Client: The target is an archaeal PIN protein, with this sequence: MMKKMIEEKKSYFLDSYAIIEIIKGNKNYAIFLDYILASTKWNLFEVYYFLLKMYGENEAINQYNNFITNIIDIKDEHIFAAAEFRFVNTKNDISYIDALGYKIAEIEGFKFLTGDKEFKNMPNVEFVK

The starting design is a 90-residue minibinder: NKEARKIARDFKKYLKKAKKVLAKIDPNDKKVKKLAARYRIFKWMYENLADMIKKGDAPNLYLAGRDAKHAKELLEKVRAYYKLKKAEAQ

Predicted starting complex, target first:
Amino acid sequence: MMKKMIEEKKSYFLDSYAIIEIIKGNKNYAIFLDYILASTKWNLFEVYYFLLKMYGENEAINQYNNFITNIIDIKDEHIFAAAEFRFVNTKNDISYIDALGYKIAEIEGFKFLTGDKEFKNMPNVEFVK
Amino acid sequence: NKEARKIARDFKKYLKKAKKVLAKIDPNDKKVKKLAARYRIFKWMYENLADMIKKGDAPNLYLAGRDAKHAKELLEKVRAYYKLKKAEAQ
């Protein structure tokens, strides 16, 4: 009876694609704004670069500031796990930053939220286009 | 921003209380380890918010408010688990 009072809130690690789709207003992503969201500064680096090119500096800075509070620290164990993961998956077209986010999600207890088809059938993935 | 400072105060309060209750439960307990991991994530999010406020930057009030709400929910979960463990020990 009392164990039903202890439910874990759904938690998602946002890859760069997911952040961009949220910014664009993709309705398939609207539900995730109610959950625990995290990402890294390297994901924000990619987001900032994209927005700078597409919408200019003012929008890029504004959106960077919108997401910076949800950026978590990168620990050595994240780096080791991500590098090892990418090393054994060299034939998959997985970027360093995506490998990092995927392993951070696994280690820190998030589900990896992505629109990248390379991850579609991997464990611990929420695939959304 | 006055609303951002209120959110940060509440956020900090929930984290402080959650930390105190977590310290009362066996740190090797599997559920405690999960709750402590969540605490560390929210503490870091709070520190980012506090830093933005200190710099005079404008945080996303919707996300900051939801993060603070999640920290409150964490406190509730930690308190419930503490009650469960205390009852099991009796």

How does it sit on the target?

Consultant: The binder is helical, but the prediction cannot place it reliably. All structures and effects discussed here come from a computational model, and real binding may differ. Each mutant is compared with the reference, meaning the best design so far.

Client: What does E73I do, in the binder's third helix?

Consultant: It gives a poorer predicted binder, so the start remains the reference. A charged side chain becomes hydrophobic, but neither version docks convincingly, so contacts cannot explain the loss.

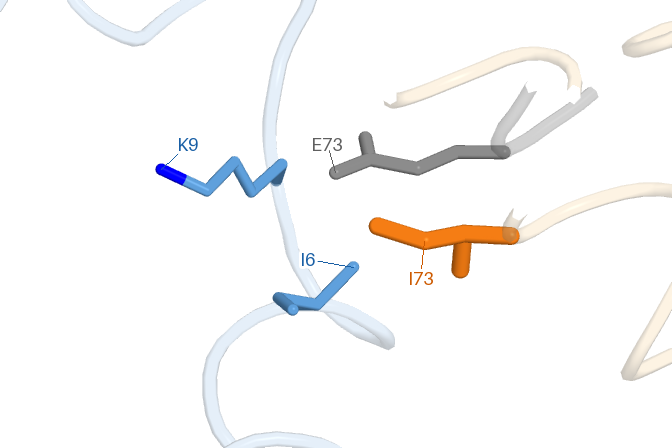
Binder mutation E73I with target I6 and K9, showing the old side chain in gray, the new one in orange and target residues in blue. Each close-up shows one of several predicted models, with close polar atoms joined by dashes; some don't hold up in repeat predictions, and the text doesn't count them.

Client: And D67N, on the same helix?

Consultant: The modelled interaction gets far stronger, and this mutant becomes the reference. The binder now has a defined pose, with N67 hydrogen bonding to target N70 and the backbone of target T69. Unlike aspartate, the neutral amide can donate hydrogen bonds, which probably suits this target loop.

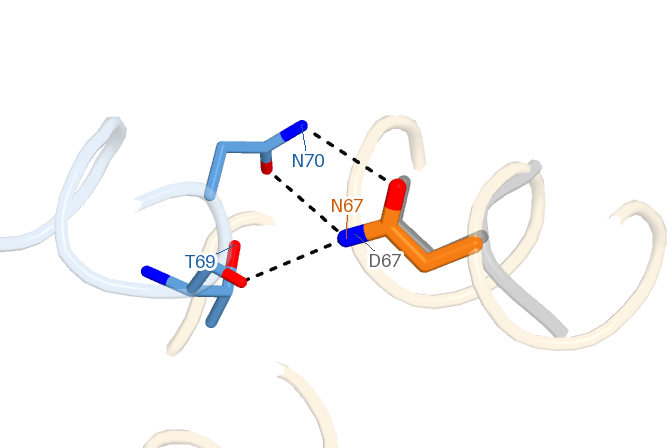
Binder mutation D67N with target T69 and N70.

Client: What about R38V, in the second helix?

Consultant: It is expected to reduce affinity sharply. Binder R38 forms a salt bridge with target E8 and hydrogen bonds to target S11 and the G109 backbone. Valine, short and nonpolar, keeps no stable contact.

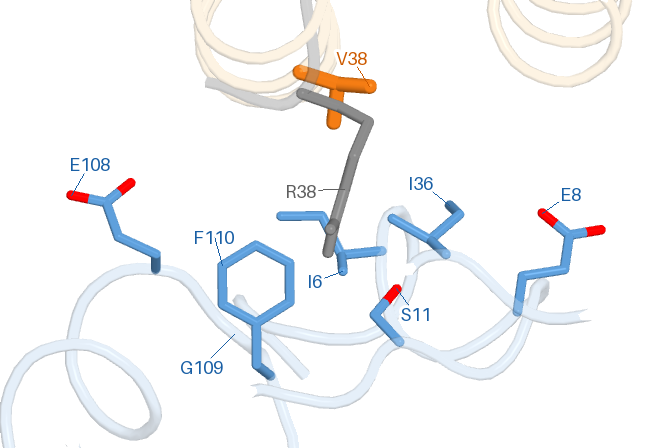
Binder mutation R38V with target E8, S11 and G109.

Client: Further along that helix, how does L49R fare?

Consultant: It is predicted to be very damaging. Binder L49 rests against target T69, and with arginine the binder loses its defined placement. A long, charged side chain seems to fit poorly there.

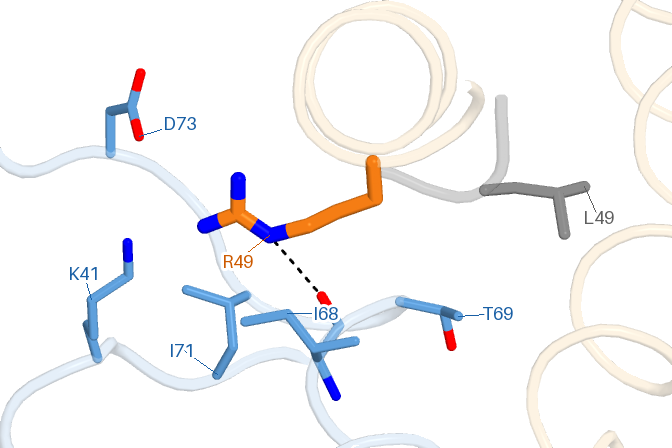
Binder mutation L49R with target I68, T69 and I71.

Client: Back on the third helix, what does H70L do?

Consultant: The modelled interaction gets much weaker. Binder H70 lies against target Y35 and I36 and hydrogen bonds to the Y35 backbone. Leucine touches target K9 and I36 but cannot make that bond, a likely reason for the loss.

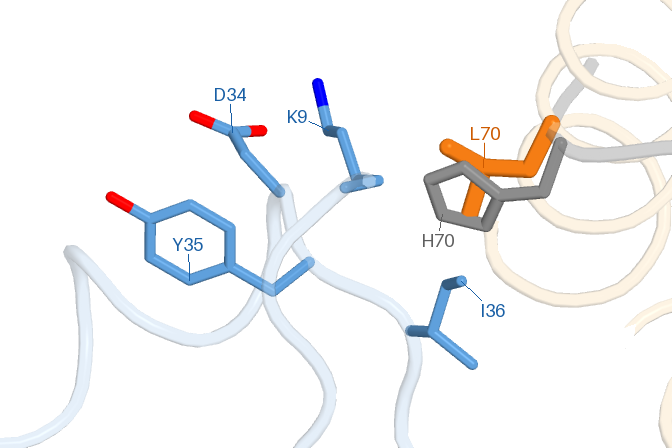
Binder mutation H70L with target K9, Y35 and I36.

Client: Suppose R38D and K77L come together?

Consultant: The pair is expected to hurt badly. Aspartate loses the arginine's contacts and may be repelled by target E8. On the third helix, L77 still touches target I6 but lacks the lysine's hydrogen bond to the target E7 backbone. The two effects cannot be separated here.

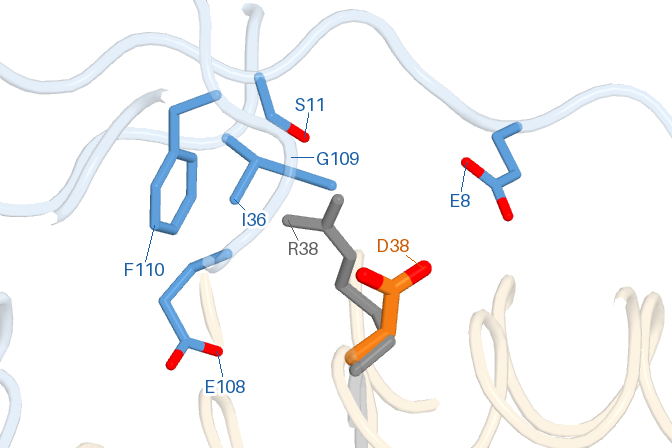
Binder mutation R38D with target E8, S11 and G109.

Client: How about M45F, in the second helix?

Consultant: It is predicted to be tolerated, without gain, so M45 stays. Both side chains contact target A38 and N70, and the ring trades target T69 for I71 and I72. Elsewhere, binder W44 gains a hydrogen bond to target D73 and binder N48 meets T69, while binder N67 loses its bond to the T69 backbone. These changes may cancel out.

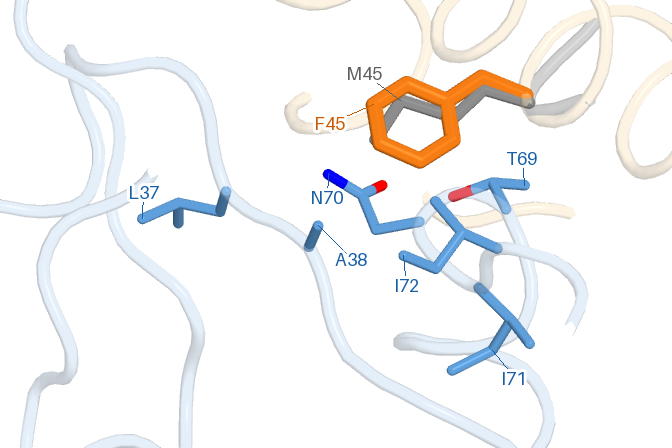
Binder mutation M45F with target A38, T69, N70, I71 and I72.

Client: And R38L combined with N60Q?

Consultant: That mutant is a far poorer predicted binder. Binder loop residue 60 touches target N66 with either amide, whereas leucine at 38 holds none of the arginine's partners. This suggests position 38 is responsible, though N60Q is not seen alone.

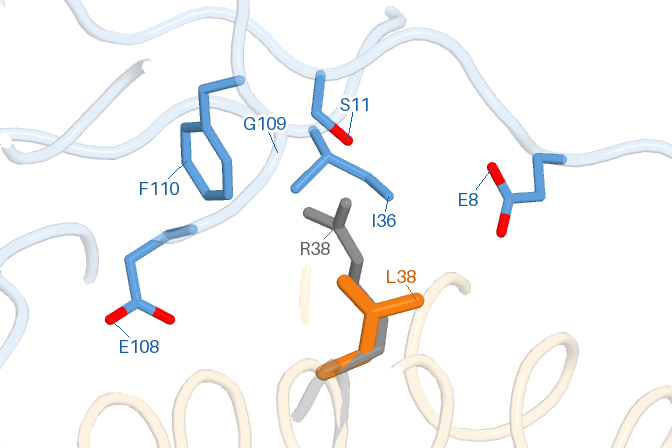
Binder mutation R38L with target E8, S11 and G109.

Client: What happens with H70R?

Consultant: A large drop in affinity is expected. The histidine's hold on target Y35 and I36 gives way to an uncertain pose. Since arginine can also donate hydrogen bonds, the ring's size and geometry probably matter too.

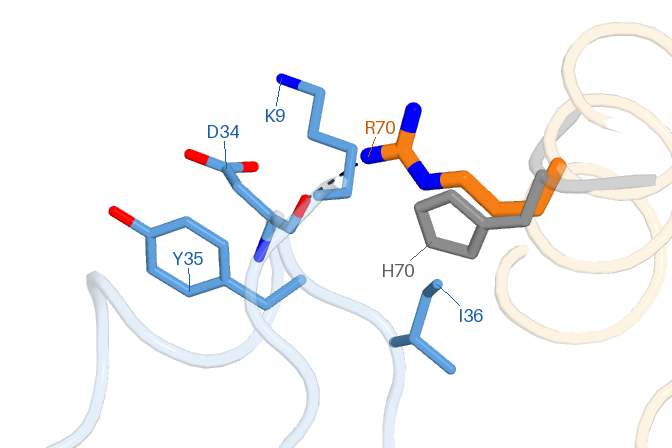
Binder mutation H70R with target K9, D34, Y35 and I36.

Client: And R38S?

Consultant: The modelled interaction is far weaker. Serine makes no lasting contact with the target. Though polar, it is uncharged and presumably too short to reach target E8, S11 and G109 as arginine does.

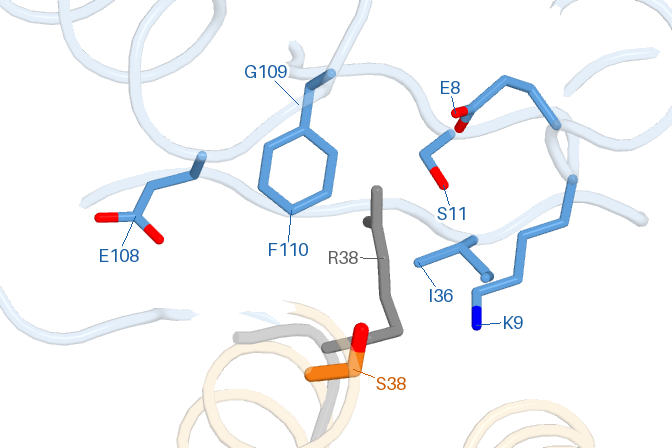
Binder mutation R38S with target E8, S11 and G109.

Client: What does W44Q do, in the second helix?

Consultant: It is expected to enhance affinity, and it joins D67N in the reference. Glutamine lies against target I72 and D73, as tryptophan does. Binder N48 gains contact with target T69 and binder Y62 with target L33, while binder N67 loses its bond to the T69 backbone. A smaller, polar residue may suit the charged D73 and let the helices settle differently.

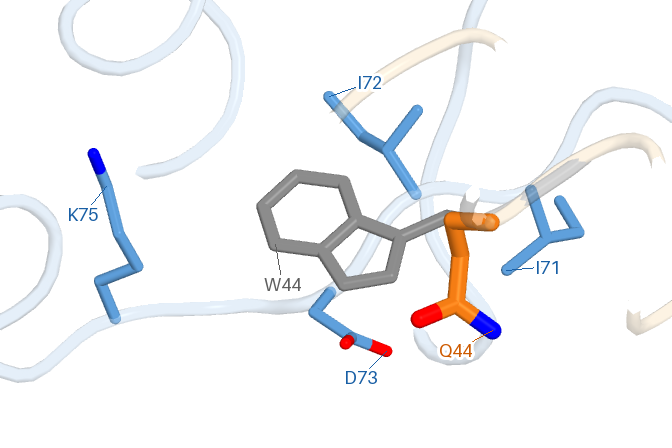
Binder mutation W44Q with target I72 and D73.

Client: How do D57I and R66M fare together?

Consultant: They make a better predicted binder, and both enter the reference. In a binder loop, D57 has no regular partner, while I57 reaches target N65. On the third helix, M66 keeps the arginine's packing against target D34 and gives up its backbone hydrogen bond there, but removes a positive charge near target K9. Binder H70 gains contact with K9 and a bond to the D34 backbone, while binder M45 leaves target T69. Added packing, reduced repulsion or both could explain the gain.

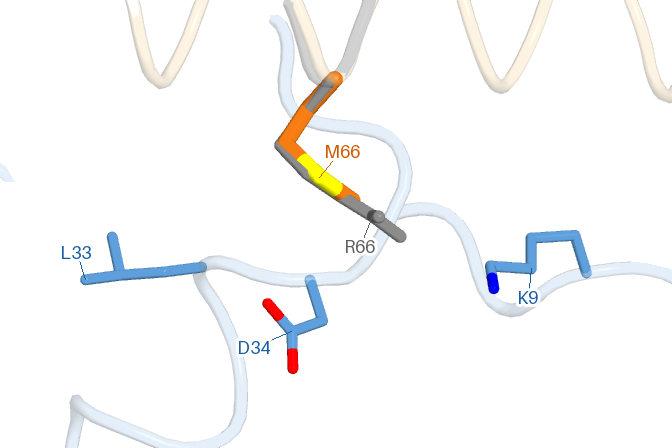
Binder mutation R66M with target K9, L33 and D34.

Client: What about M45L with K83E?

Consultant: Predicted binding is about the same, and neither is kept. Leucine retains target N70 but loses target A38, and binder L49 parts from target T69, apparently at little cost. Position 83, on the third helix, has no steady target partner with either charge.

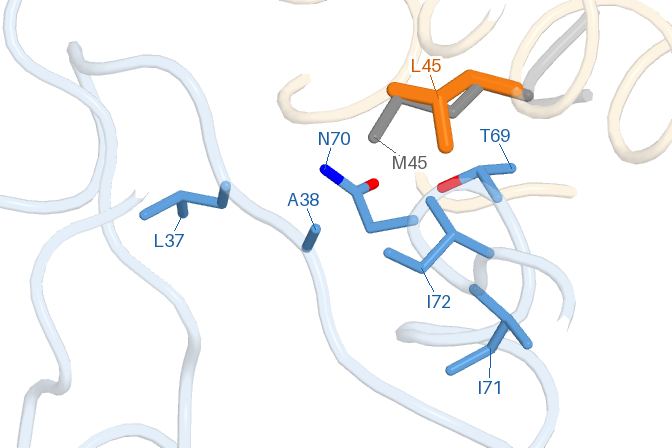
Binder mutation M45L with target A38 and N70.

Client: And M66V?

Consultant: It is expected neither to help nor to hurt, so M66 stays. Valine also sits against target D34, suggesting methionine's length is unnecessary. Binder M45 and N48 pick up target T69 and I68 respectively, and binder N60 bonds to the target N66 backbone, without net benefit.

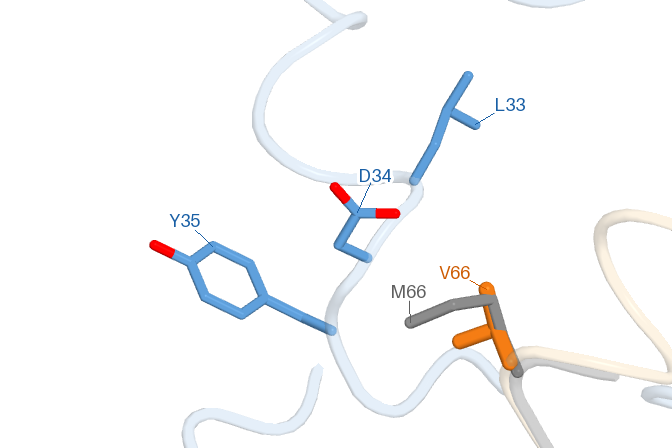
Binder mutation M66V with target L33, D34 and Y35.

Client: How does M45F behave on this reference?

Consultant: The modelled interaction is again essentially unchanged, and methionine remains. Phenylalanine keeps target A38 and N70 and adds I71 and I72, so touching more of the target need not improve a design.

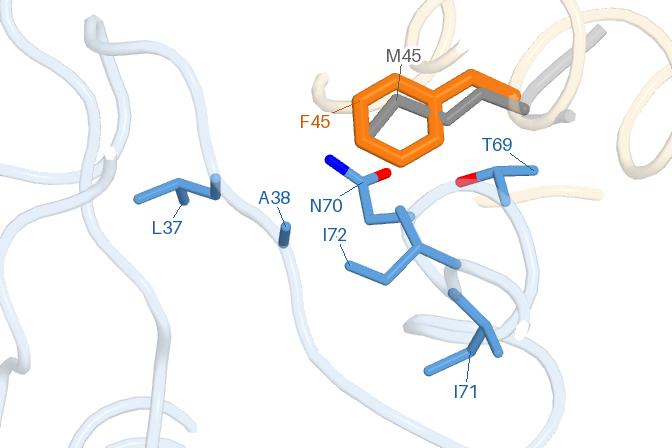
Binder mutation M45F with target A38, N70, I71 and I72.

Client: What about reversing a charge with K77E?

Consultant: That is predicted to be neutral and is not carried forward. Lysine leans on target I6, whereas glutamate only grazes target M5 and K9, and binder H70 loses its contact with K9. These contacts appear dispensable.

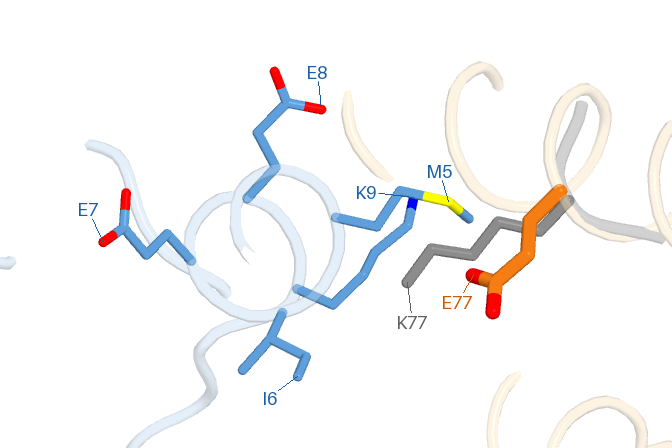
Binder mutation K77E with target M5, I6 and K9.

Client: And M52L, in the second helix?

Consultant: Expected affinity holds level, so the reference stands. Either hydrophobic side chain covers target N65 and I68. Target T69 gains contact with binder M45 and a backbone hydrogen bond with binder N67, but loses binder N48.

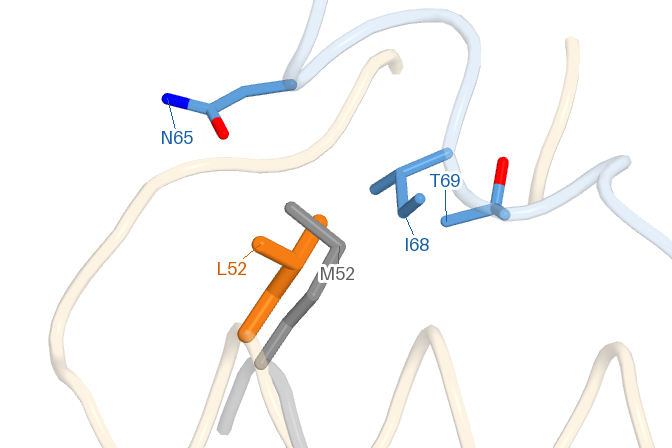
Binder mutation M52L with target N65, I68 and T69.

Client: Which design is best overall?

Consultant: The one carrying W44Q, D57I, R66M and D67N. It is a far better predicted binder than the start, with a confidently modelled interface: NKEARKIARDFKKYLKKAKKVLAKIDPNDKKVKKLAARYRIFKQMYENLADMIKKGIAPNLYLAGMNAKHAKELLEKVRAYYKLKKAEAQ

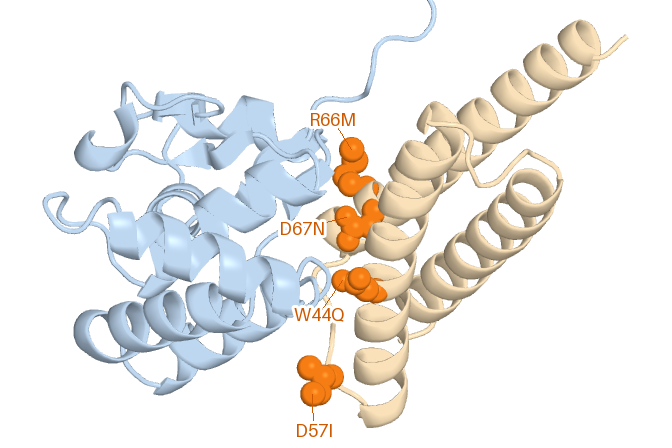
The final complex, with the target pale blue, the binder pale orange and side chains that differ from the start as orange spheres.

Client: So what does this target want from a binder?

Consultant: The predictions favor well-placed hydrogen bonds, many to the target's backbone. Binder position 38 calls for arginine, which in the final model bonds to target S11 and the E108 and G109 backbones. Position 67 favors asparagine over aspartate, facing target N70. Position 70 favors histidine, which packs against target K9, Y35 and I36 and bonds to the D34 and Y35 backbones.

Around these, the models favor leucine at binder position 49 against target T69, glutamine over tryptophan at 44, and uncharged, hydrophobic residues at 57 and 66, judged as a pair. Positions 45, 52 and 66 accept the other hydrophobic residues tried, and 77 tolerates a charge reversal. The predictions argue against shorter residues lacking a positive charge at 38, arginine at 49, and leucine or arginine at 70.